The starting design is a 112-residue nanobody (VHH) that sits against a largely hydrophobic patch of helix and loop on 2-dehydro-3-deoxy-phosphogluconate aldolase from Gammaproteobacteria. All structures and binding changes here are computed, and none has been confirmed by measurement.

Target sequence: MKNWKTSAEAILTTGPVVPVIVVNKLEHAVPMAKALVAGGVRVLEVTLRTACAMDAIRAIAKEVPEAIVGAGTVLNPQQLAEVTEAGAQFAISPGLTEPLLKAATEGTIPLIPGISTVSELMLGMDYGLKAFKFFPAEANGGTQKRCRRLPGRSLRYVSARPAASLRQTIVTIWR

Starting design: EVQLVESGGGLVQAGGSLRLSCVASGITLEDKFTAWYRQPPGNERDWVATIYDEYTFYADSVKGRFTVSRDNAKNTLYLQMNSLEPEDTATYYCWDISDFIWGQGTLVTVSS

A model of the two together, with the target as the first chain:
């Protein structure tokens, strides 16, 4: 995406892990971000599931400029626009829809959508996306085996590289 | 209910070693970002070390001397401190960054 200020791959490869952060109180946002950056973890995914999440993203973006703050649980184009305005440098969604994918191609920050099937991967690739967060597919043959090999709630990154099998191109586990 | 309790502090001579423990109750430390911080007398808390899953990170001032580890079966965070210096004198705190929970601290005094 030529409109994206930074590629999804560049963000995802900045460090060994991308923690998912749940900020329950706004005053925790900056101290948590500073502690993670001090520990060498610069890429931070703040989920939108709490009431202060948007303000937390704004505070981290302003007060911890060495952090690469992004938003998790982005569900629609309006939220994508809001987190971009708040200073998020990337967005992660639990799934994908064509409205969200279109909004991402028109926006200025990378979207890293969640996928669990090949069809979802193909849809994201049709919009020019190359990086995806893998979630285990429930309806796919062998899905339970893949679920058991992807432990915890750690961020997992999948590069949609051409010319490789699904197992070789989709599953990259960042811990 | 939910708490982190540090122990293992005390008085030690320069060059000595101590192992600090942080026992968690009411939460599970596995898959959490947890850290050791220290507060020298009259100063702010300084970061010492962080552990997440298999990844460990250290402040430059303690690299090669301190080791952070976790025992998931005991739900305990450890800090092994070797080659202690008087500048390591501080109250040491464990912090569950993920849940924003601090321990109450354990005092380490390194005498010259």
């Amino acid at each position: 995406m030529k409109n994206w200020k930074t590629s999804a791959e560049a963000i995802l490869t900045t460090g060994p892990v991308v923690p998912v952060i749940v900020v329950n109180k706004l005053e925790h946002a900056v101290p948590m971000a500073k502690a993670l950056v001090a520990g060498g973890v610069r890429v931070l995914e703040v989920t939108l599931r709490t009431a202060c999440a948007m303000d937390a993203i704004r505070a981290i973006a302003k007060e911890v400029p060495e952090a690469i703050v992004g938003a998790g649980t982005v569900l629609n184009p309006q939220q994508l626009a809001e987190v971009t305005e708040a200073g998020a440098q990337f967005a992660i969604s639990p799934g994908l829809t064509e409205p969200l994918l279109k909004a991402a191609t028109e926006g200025t920050i990378p979207l890293i959508p969640g996928i669990s099937t090949v069809s979802e991967l193909m849809l994201g690739m049709d919009y020019g996306l190359k990086a995806f967060k893998f979630f285990p597919a429930e309806a796919n043959g062998g899905t339970q085996k893949r679920c058991r090999r992807l432990p915890g709630r750690s961020l997992r990154y999948v590069s949609a590289r051409p010319a490789a099998s699904l197992r070789q191109t989709i599953v990259t586990i960042w811990r | 209910e939910v708490q982190l309790v540090e122990s293992g502090g005390g008085l030690v001579q320069a060059g000595g070693s101590l192992r600090l423990s942080c026992v968690a109750s009411g939460i599970t430390l596995e898959d959490k970002f947890t850290a050791w911080y220290r507060q020298p007398p009259g100063n702010e808390r300084d970061w010492v070390a962080t552990i997440y899953d298999e990844y460990t990170f250290y402040a430059d001032s303690v690299k090669g001397r301190f080791t952070v580890s976790r025992d998931n079966a005991k739900n305990t965070l450890y800090l092994q401190m070797n080659s202690l210096e008087p500048e390591d004198t501080a109250t040491y705190y464990c912090w569950d960054i993920s849940d924003f929970i601090w321990g109450q601290g354990t005092l380490v005094t390194v005498s010259s």

Numbering is sequential along each chain and follows no antibody scheme. The binder's Phe33, in CDR1, rests on target Pro19 and Leu36, and framework Trp47 on Ala38 and Gly39. From CDR2, Tyr52, Tyr55 and Phe57 together cover target Pro16, Val17, Gly39 and Val41. From CDR3, Trp95, Ile97 and Phe100 lie along the target's helical residues His28, Pro31, Met32 and Ala35.

## Variant 1: D53P and F57Y

The D53P/F57Y variant is predicted to bind more weakly than the starting design. In CDR2, position 53 makes no steady contact as either residue. Tyr57 keeps target Gly39 and Val41 but trades Pro16 for Gly40. Either that trade or proline's constraint on the loop could be responsible, and neither edit is kept.

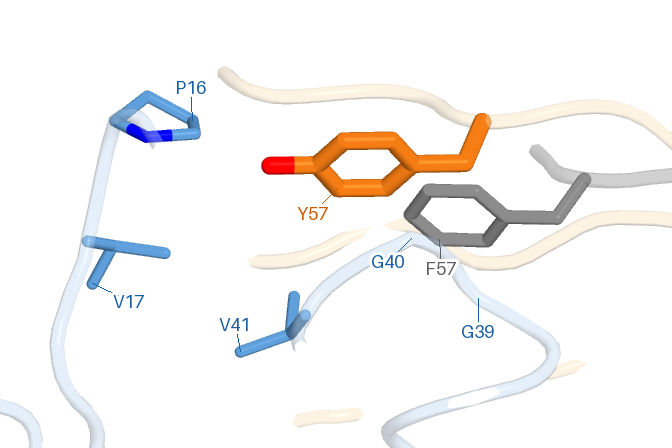
F57Y beside target Pro16, Gly39, Gly40 and Val41, with the old side chain gray, the new one orange and target residues blue. The close-ups each come from a single predicted structure, whose polar contacts are dashed; the text goes by what most predictions agree on, which may be fewer bonds.

## Variant 2: Y55E and F100M

For Y55E with F100M, the computed verdict is strongly detrimental. Tyr55 had covered target Pro16 and Val17, and Phe100 had covered His28, Pro31 and Met32. The variant cannot be placed reliably, plausibly because two rings are gone and a charge arrives beside nonpolar residues.

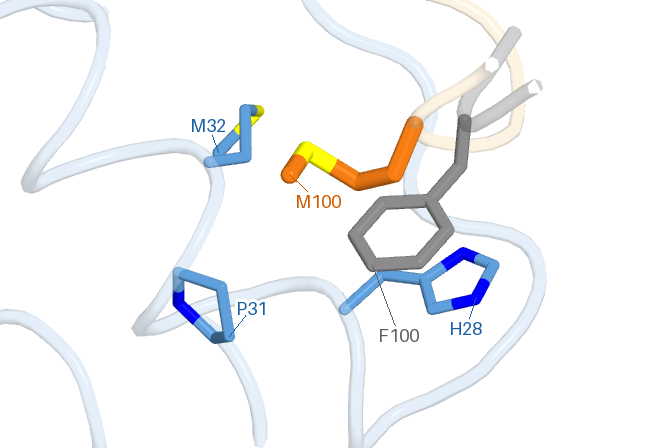
F100M beside target His28, Pro31 and Met32.

## Variant 3: F33Y

The F33Y variant is expected to bind far less tightly than the starting design. No dependable pose emerges, although the only addition is a hydroxyl. Phe33 lies on target Pro19 and Leu36, so a polar tip there may be buried without a hydrogen-bonding partner.

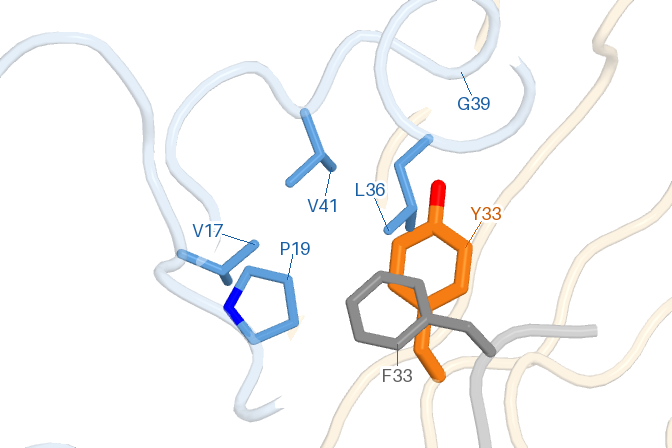
F33Y among target Val17, Pro19, Leu36 and Val41.

## Variant 4: F33W and Y55F

F33W with Y55F makes for a much better predicted binder, which becomes the working design. Trp33 keeps target Pro19 and Leu36 and also reaches Val17 and Val41, while Phe55 holds Pro16 and gives up Val17. The larger indole probably fills this hydrophobic site better, though the two edits are not tested apart.

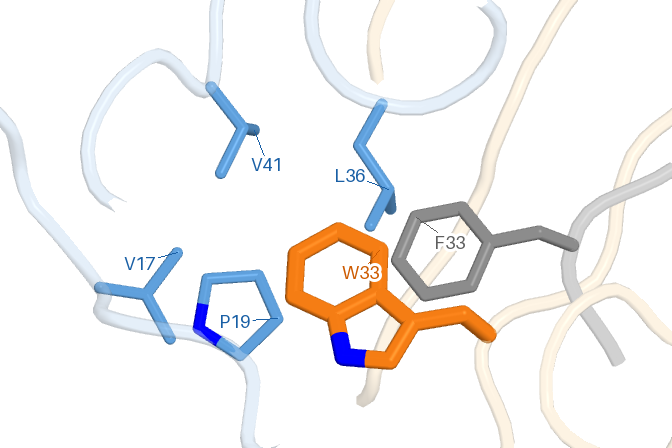
F33W among target Val17, Pro19, Leu36 and Val41.

## Variant 5: D53E and F55L

With D53E and F55L, predicted affinity falls below that of the working design. Asp53 had formed a salt bridge with target Arg167, and Glu53 pairs with Lys145 instead. Leu55 touches target Val17 in place of Pro16. Losing a ring against proline may be the cost, but so may the exchanged salt bridge.

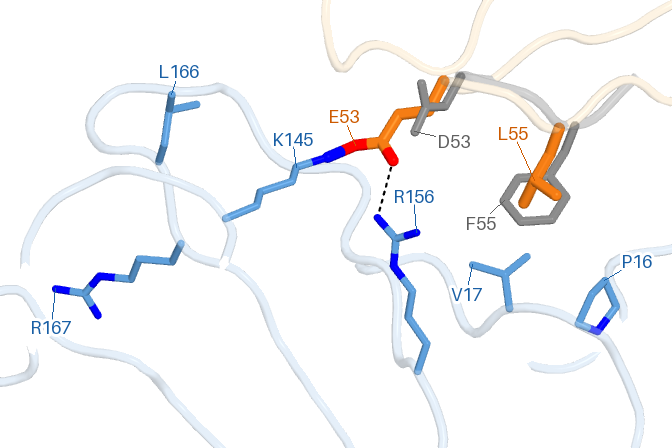
D53E and F55L with target Pro16, Val17, Lys145 and Arg167.

## Variant 6: F57S

The F57S variant is predicted to bind more strongly than the working design, and is carried forward. Phe57 had leaned on target Gly39 and Val41; Ser57 stays against Gly39 and hydrogen-bonds to its backbone. The binder shifts, and its Phe55 picks up target Val41. Glycine leaves the backbone accessible, which may suit a polar side chain better than a bulky ring.

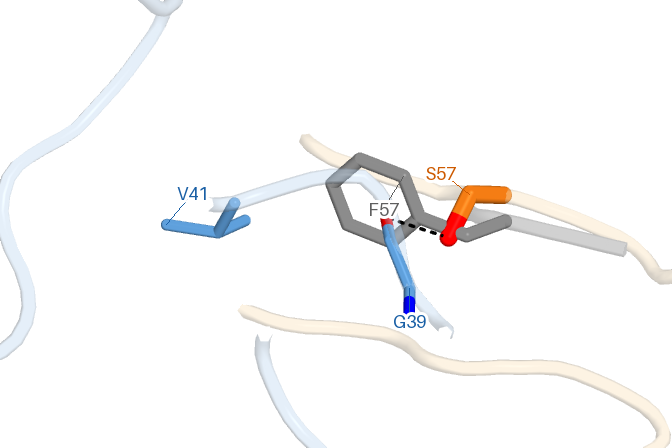
F57S beside target Gly39 and Val41.

## Variant 7: Y52F and D53E

The computed effect of Y52F with D53E is inconsequential, and the working design stands. Tyr52 had by now settled on target Val158 and Ala160, hydrogen-bonding to the Ser159 backbone. In a shifted pose, Phe52 has no lasting contact, while position 53 swaps a glancing touch on target Gln168 for a salt bridge with Arg156. Loss and gain may cancel.

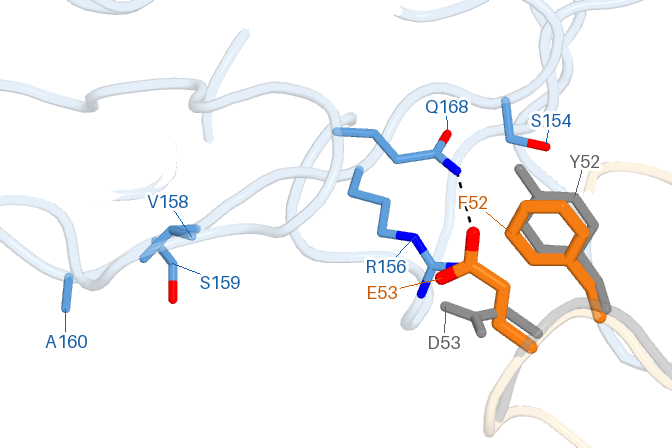
Y52F and D53E with target Arg156, Val158, Ser159, Ala160 and Gln168.

## Variant 8: D53L and F100G

The D53L/F100G variant is expected to bind far less tightly than the working design, and has no trustworthy pose. Asp53 had only grazed target Gln168, whereas Phe100 had covered His28, Pro31 and Met32. Removing that ring is the likelier cause, though it is not isolated.

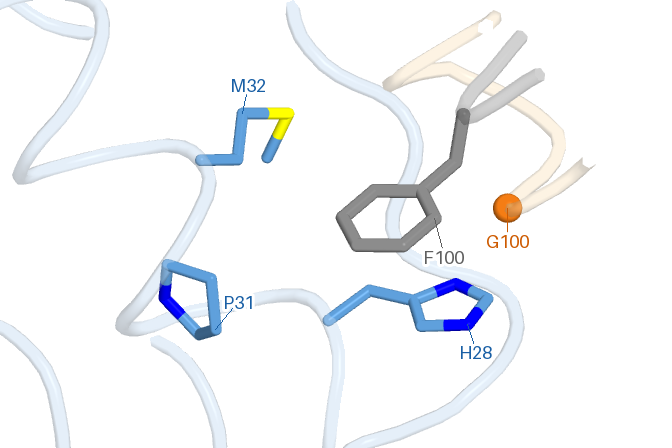
F100G beside target His28, Pro31 and Met32.

## Variant 9: W33Y

W33Y makes for a much worse binder in the prediction. The indole had spanned target Val17, Pro19, Leu36 and Val41, and with tyrosine no convincing complex forms. As with F33Y, a hydroxyl seems poorly tolerated in this nonpolar site.

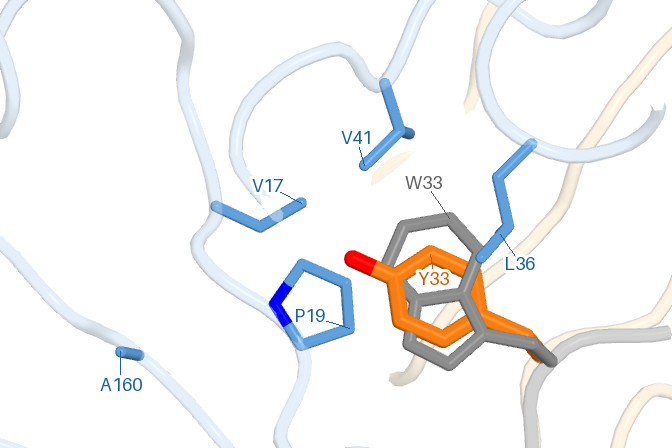
W33Y among target Val17, Pro19, Leu36 and Val41.

## Variant 10: W33F and I97L

With W33F and I97L, modelled affinity drops far below that of the working design. Phe33 loses target Val17 and Pro19, and Leu97 loses Met32. The binder moves: its Trp95 leaves Pro31, its Tyr52 exchanges Val158 and Ser159 for Val17, and its Asp31 meets Pro151. The new contacts apparently cannot repay the thinner central packing.

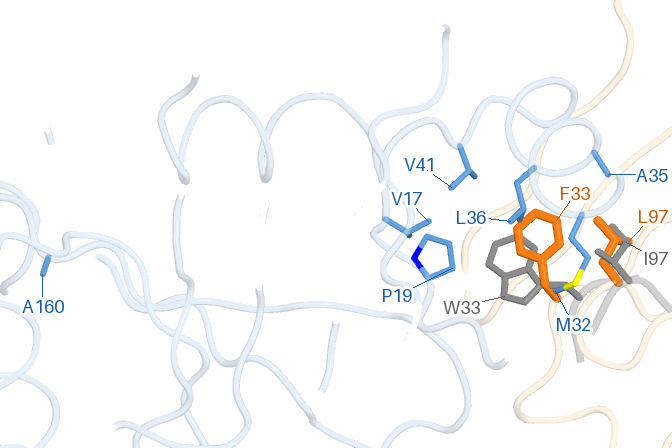
W33F and I97L with target Val17, Pro19, Met32, Ala35, Leu36 and Val41.

## Variant 11: F55Y and W95F

The F55Y/W95F variant is predicted to bind more strongly, and becomes the working design. Tyr55 keeps target Pro16 and Val41 and adds a hydrogen bond to the Gly39 backbone. In CDR3, Phe95 retains target Ala35 but loses Pro31. The new bond is a plausible source of the gain, although the smaller ring at 95 may also contribute.

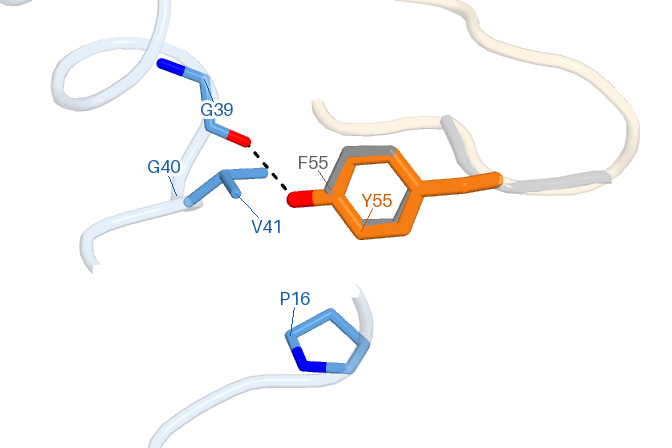
F55Y beside target Pro16, Gly39, Gly40 and Val41.

## Variant 12: I97V and F100L

For I97V with F100L, the computed verdict is heavily detrimental. Leu100 still touches target His28, Pro31 and Met32, but the shorter Val97 no longer reaches Met32. The pose shifts, and binder Phe95 comes off Ala35. Even conservative trimming seems to loosen CDR3's fit against the helix.

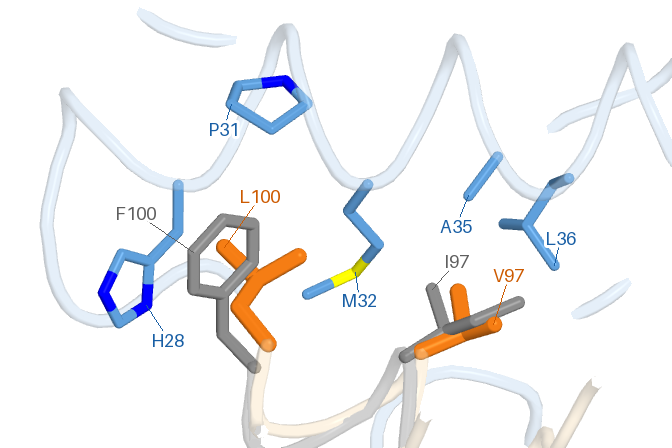
I97V and F100L with target His28, Pro31, Met32, Ala35 and Leu36, the old binder laid onto the new pose.

## Variant 13: D31K and Y55K

The D31K/Y55K variant is expected to bind far less tightly than the working design. Asp31, in CDR1, had formed a salt bridge with target Arg167, and Tyr55 had engaged Pro16, Gly39 and Val41. Neither lysine finds a steady partner, and binder Ile97 loses Met32 as the pose moves. Positive charge probably suits neither the arginine nor the nonpolar patch.

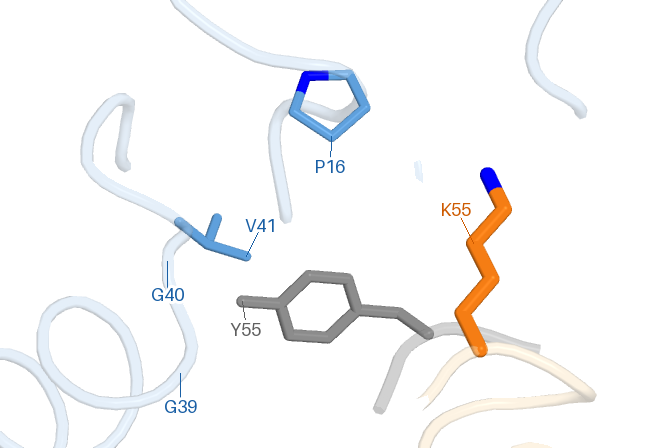
Y55K beside target Pro16, Gly39, Gly40 and Val41.

## Variant 14: D31Q and S57Q

D31Q with S57Q makes for an essentially unchanged predicted binder, and is not kept. In a shifted pose, Gln31 lacks the salt bridge to target Arg167, and Gln57 rests on Gly39 without serine's hydrogen bond. Neither interaction appears essential, which suggests that Y55K drove the previous loss, and that F57S helped partly by removing the ring.

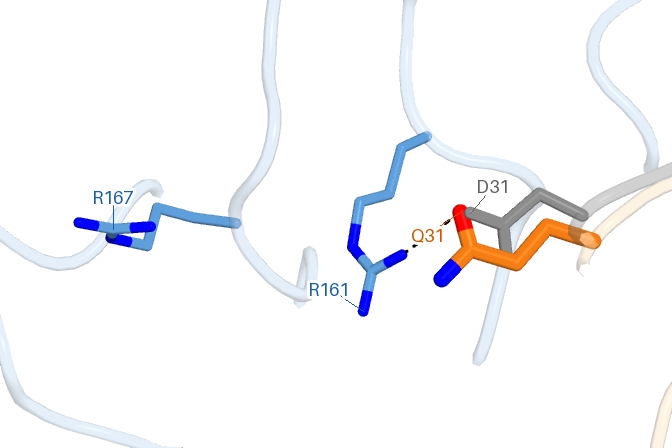
D31Q near target Arg161 and Arg167.

## Variant 15: I97A and F100N

With I97A and F100N, predicted affinity is greatly diminished relative to the working design, and the binder finds no reliable placement. Ile97 and Phe100 had together covered target His28, Pro31, Met32, Ala35 and Leu36. A methyl group and a polar amide presumably cannot replace that hydrophobic surface.

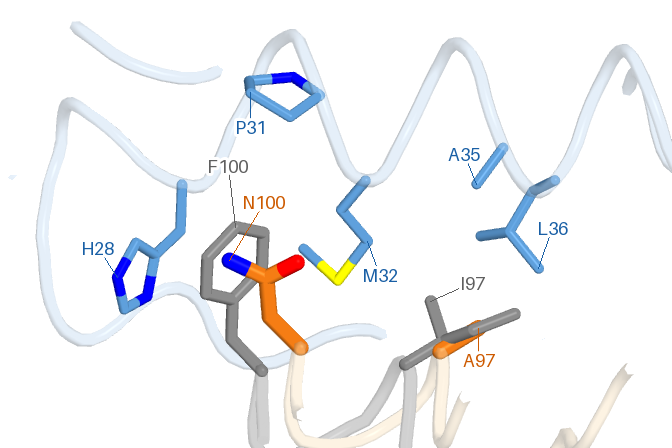
I97A and F100N with target His28, Pro31, Met32, Ala35 and Leu36.

## The final design and what the target wants

The best design is variant 11, predicted to bind far better than the start. It carries F33W, F57S and W95F, with position 55 back at tyrosine.

Final design: EVQLVESGGGLVQAGGSLRLSCVASGITLEDKWTAWYRQPPGNERDWVATIYDEYTSYADSVKGRFTVSRDNAKNTLYLQMNSLEPEDTATYYCFDISDFIWGQGTLVTVSS

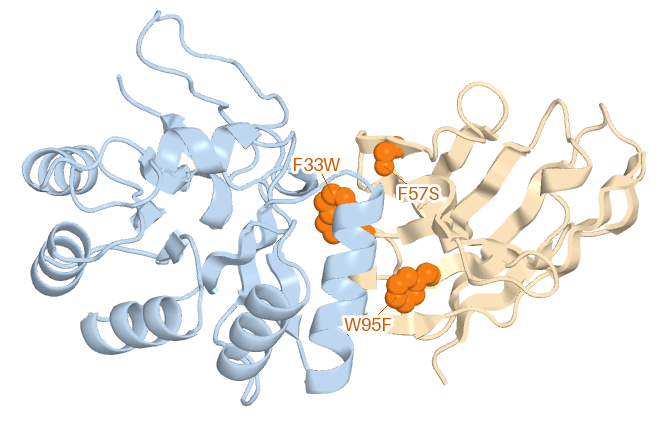
The final complex, with the target pale blue, the binder pale orange and side chains that differ from the start as orange spheres.

The predictions favor a broad hydrophobic binder face. They prefer tryptophan at 33, spanning target Val17, Pro19, Leu36 and Val41, and Ile97 and Phe100 against the helix around Met32, with the binder's Phe95 and Trp47 alongside. At 55 they favor a ring on target Pro16, with tyrosine also able to bond to the Gly39 backbone. At 57 they prefer serine to phenylalanine, and glutamine appears tolerated. Salt bridges from binder positions 31 and 53 seem secondary.

The clearest thing to avoid is tyrosine at 33. On the evidence of paired edits, the predictions also disfavor charged or aliphatic residues at 55, and smaller or reshaped side chains at 97 and 100.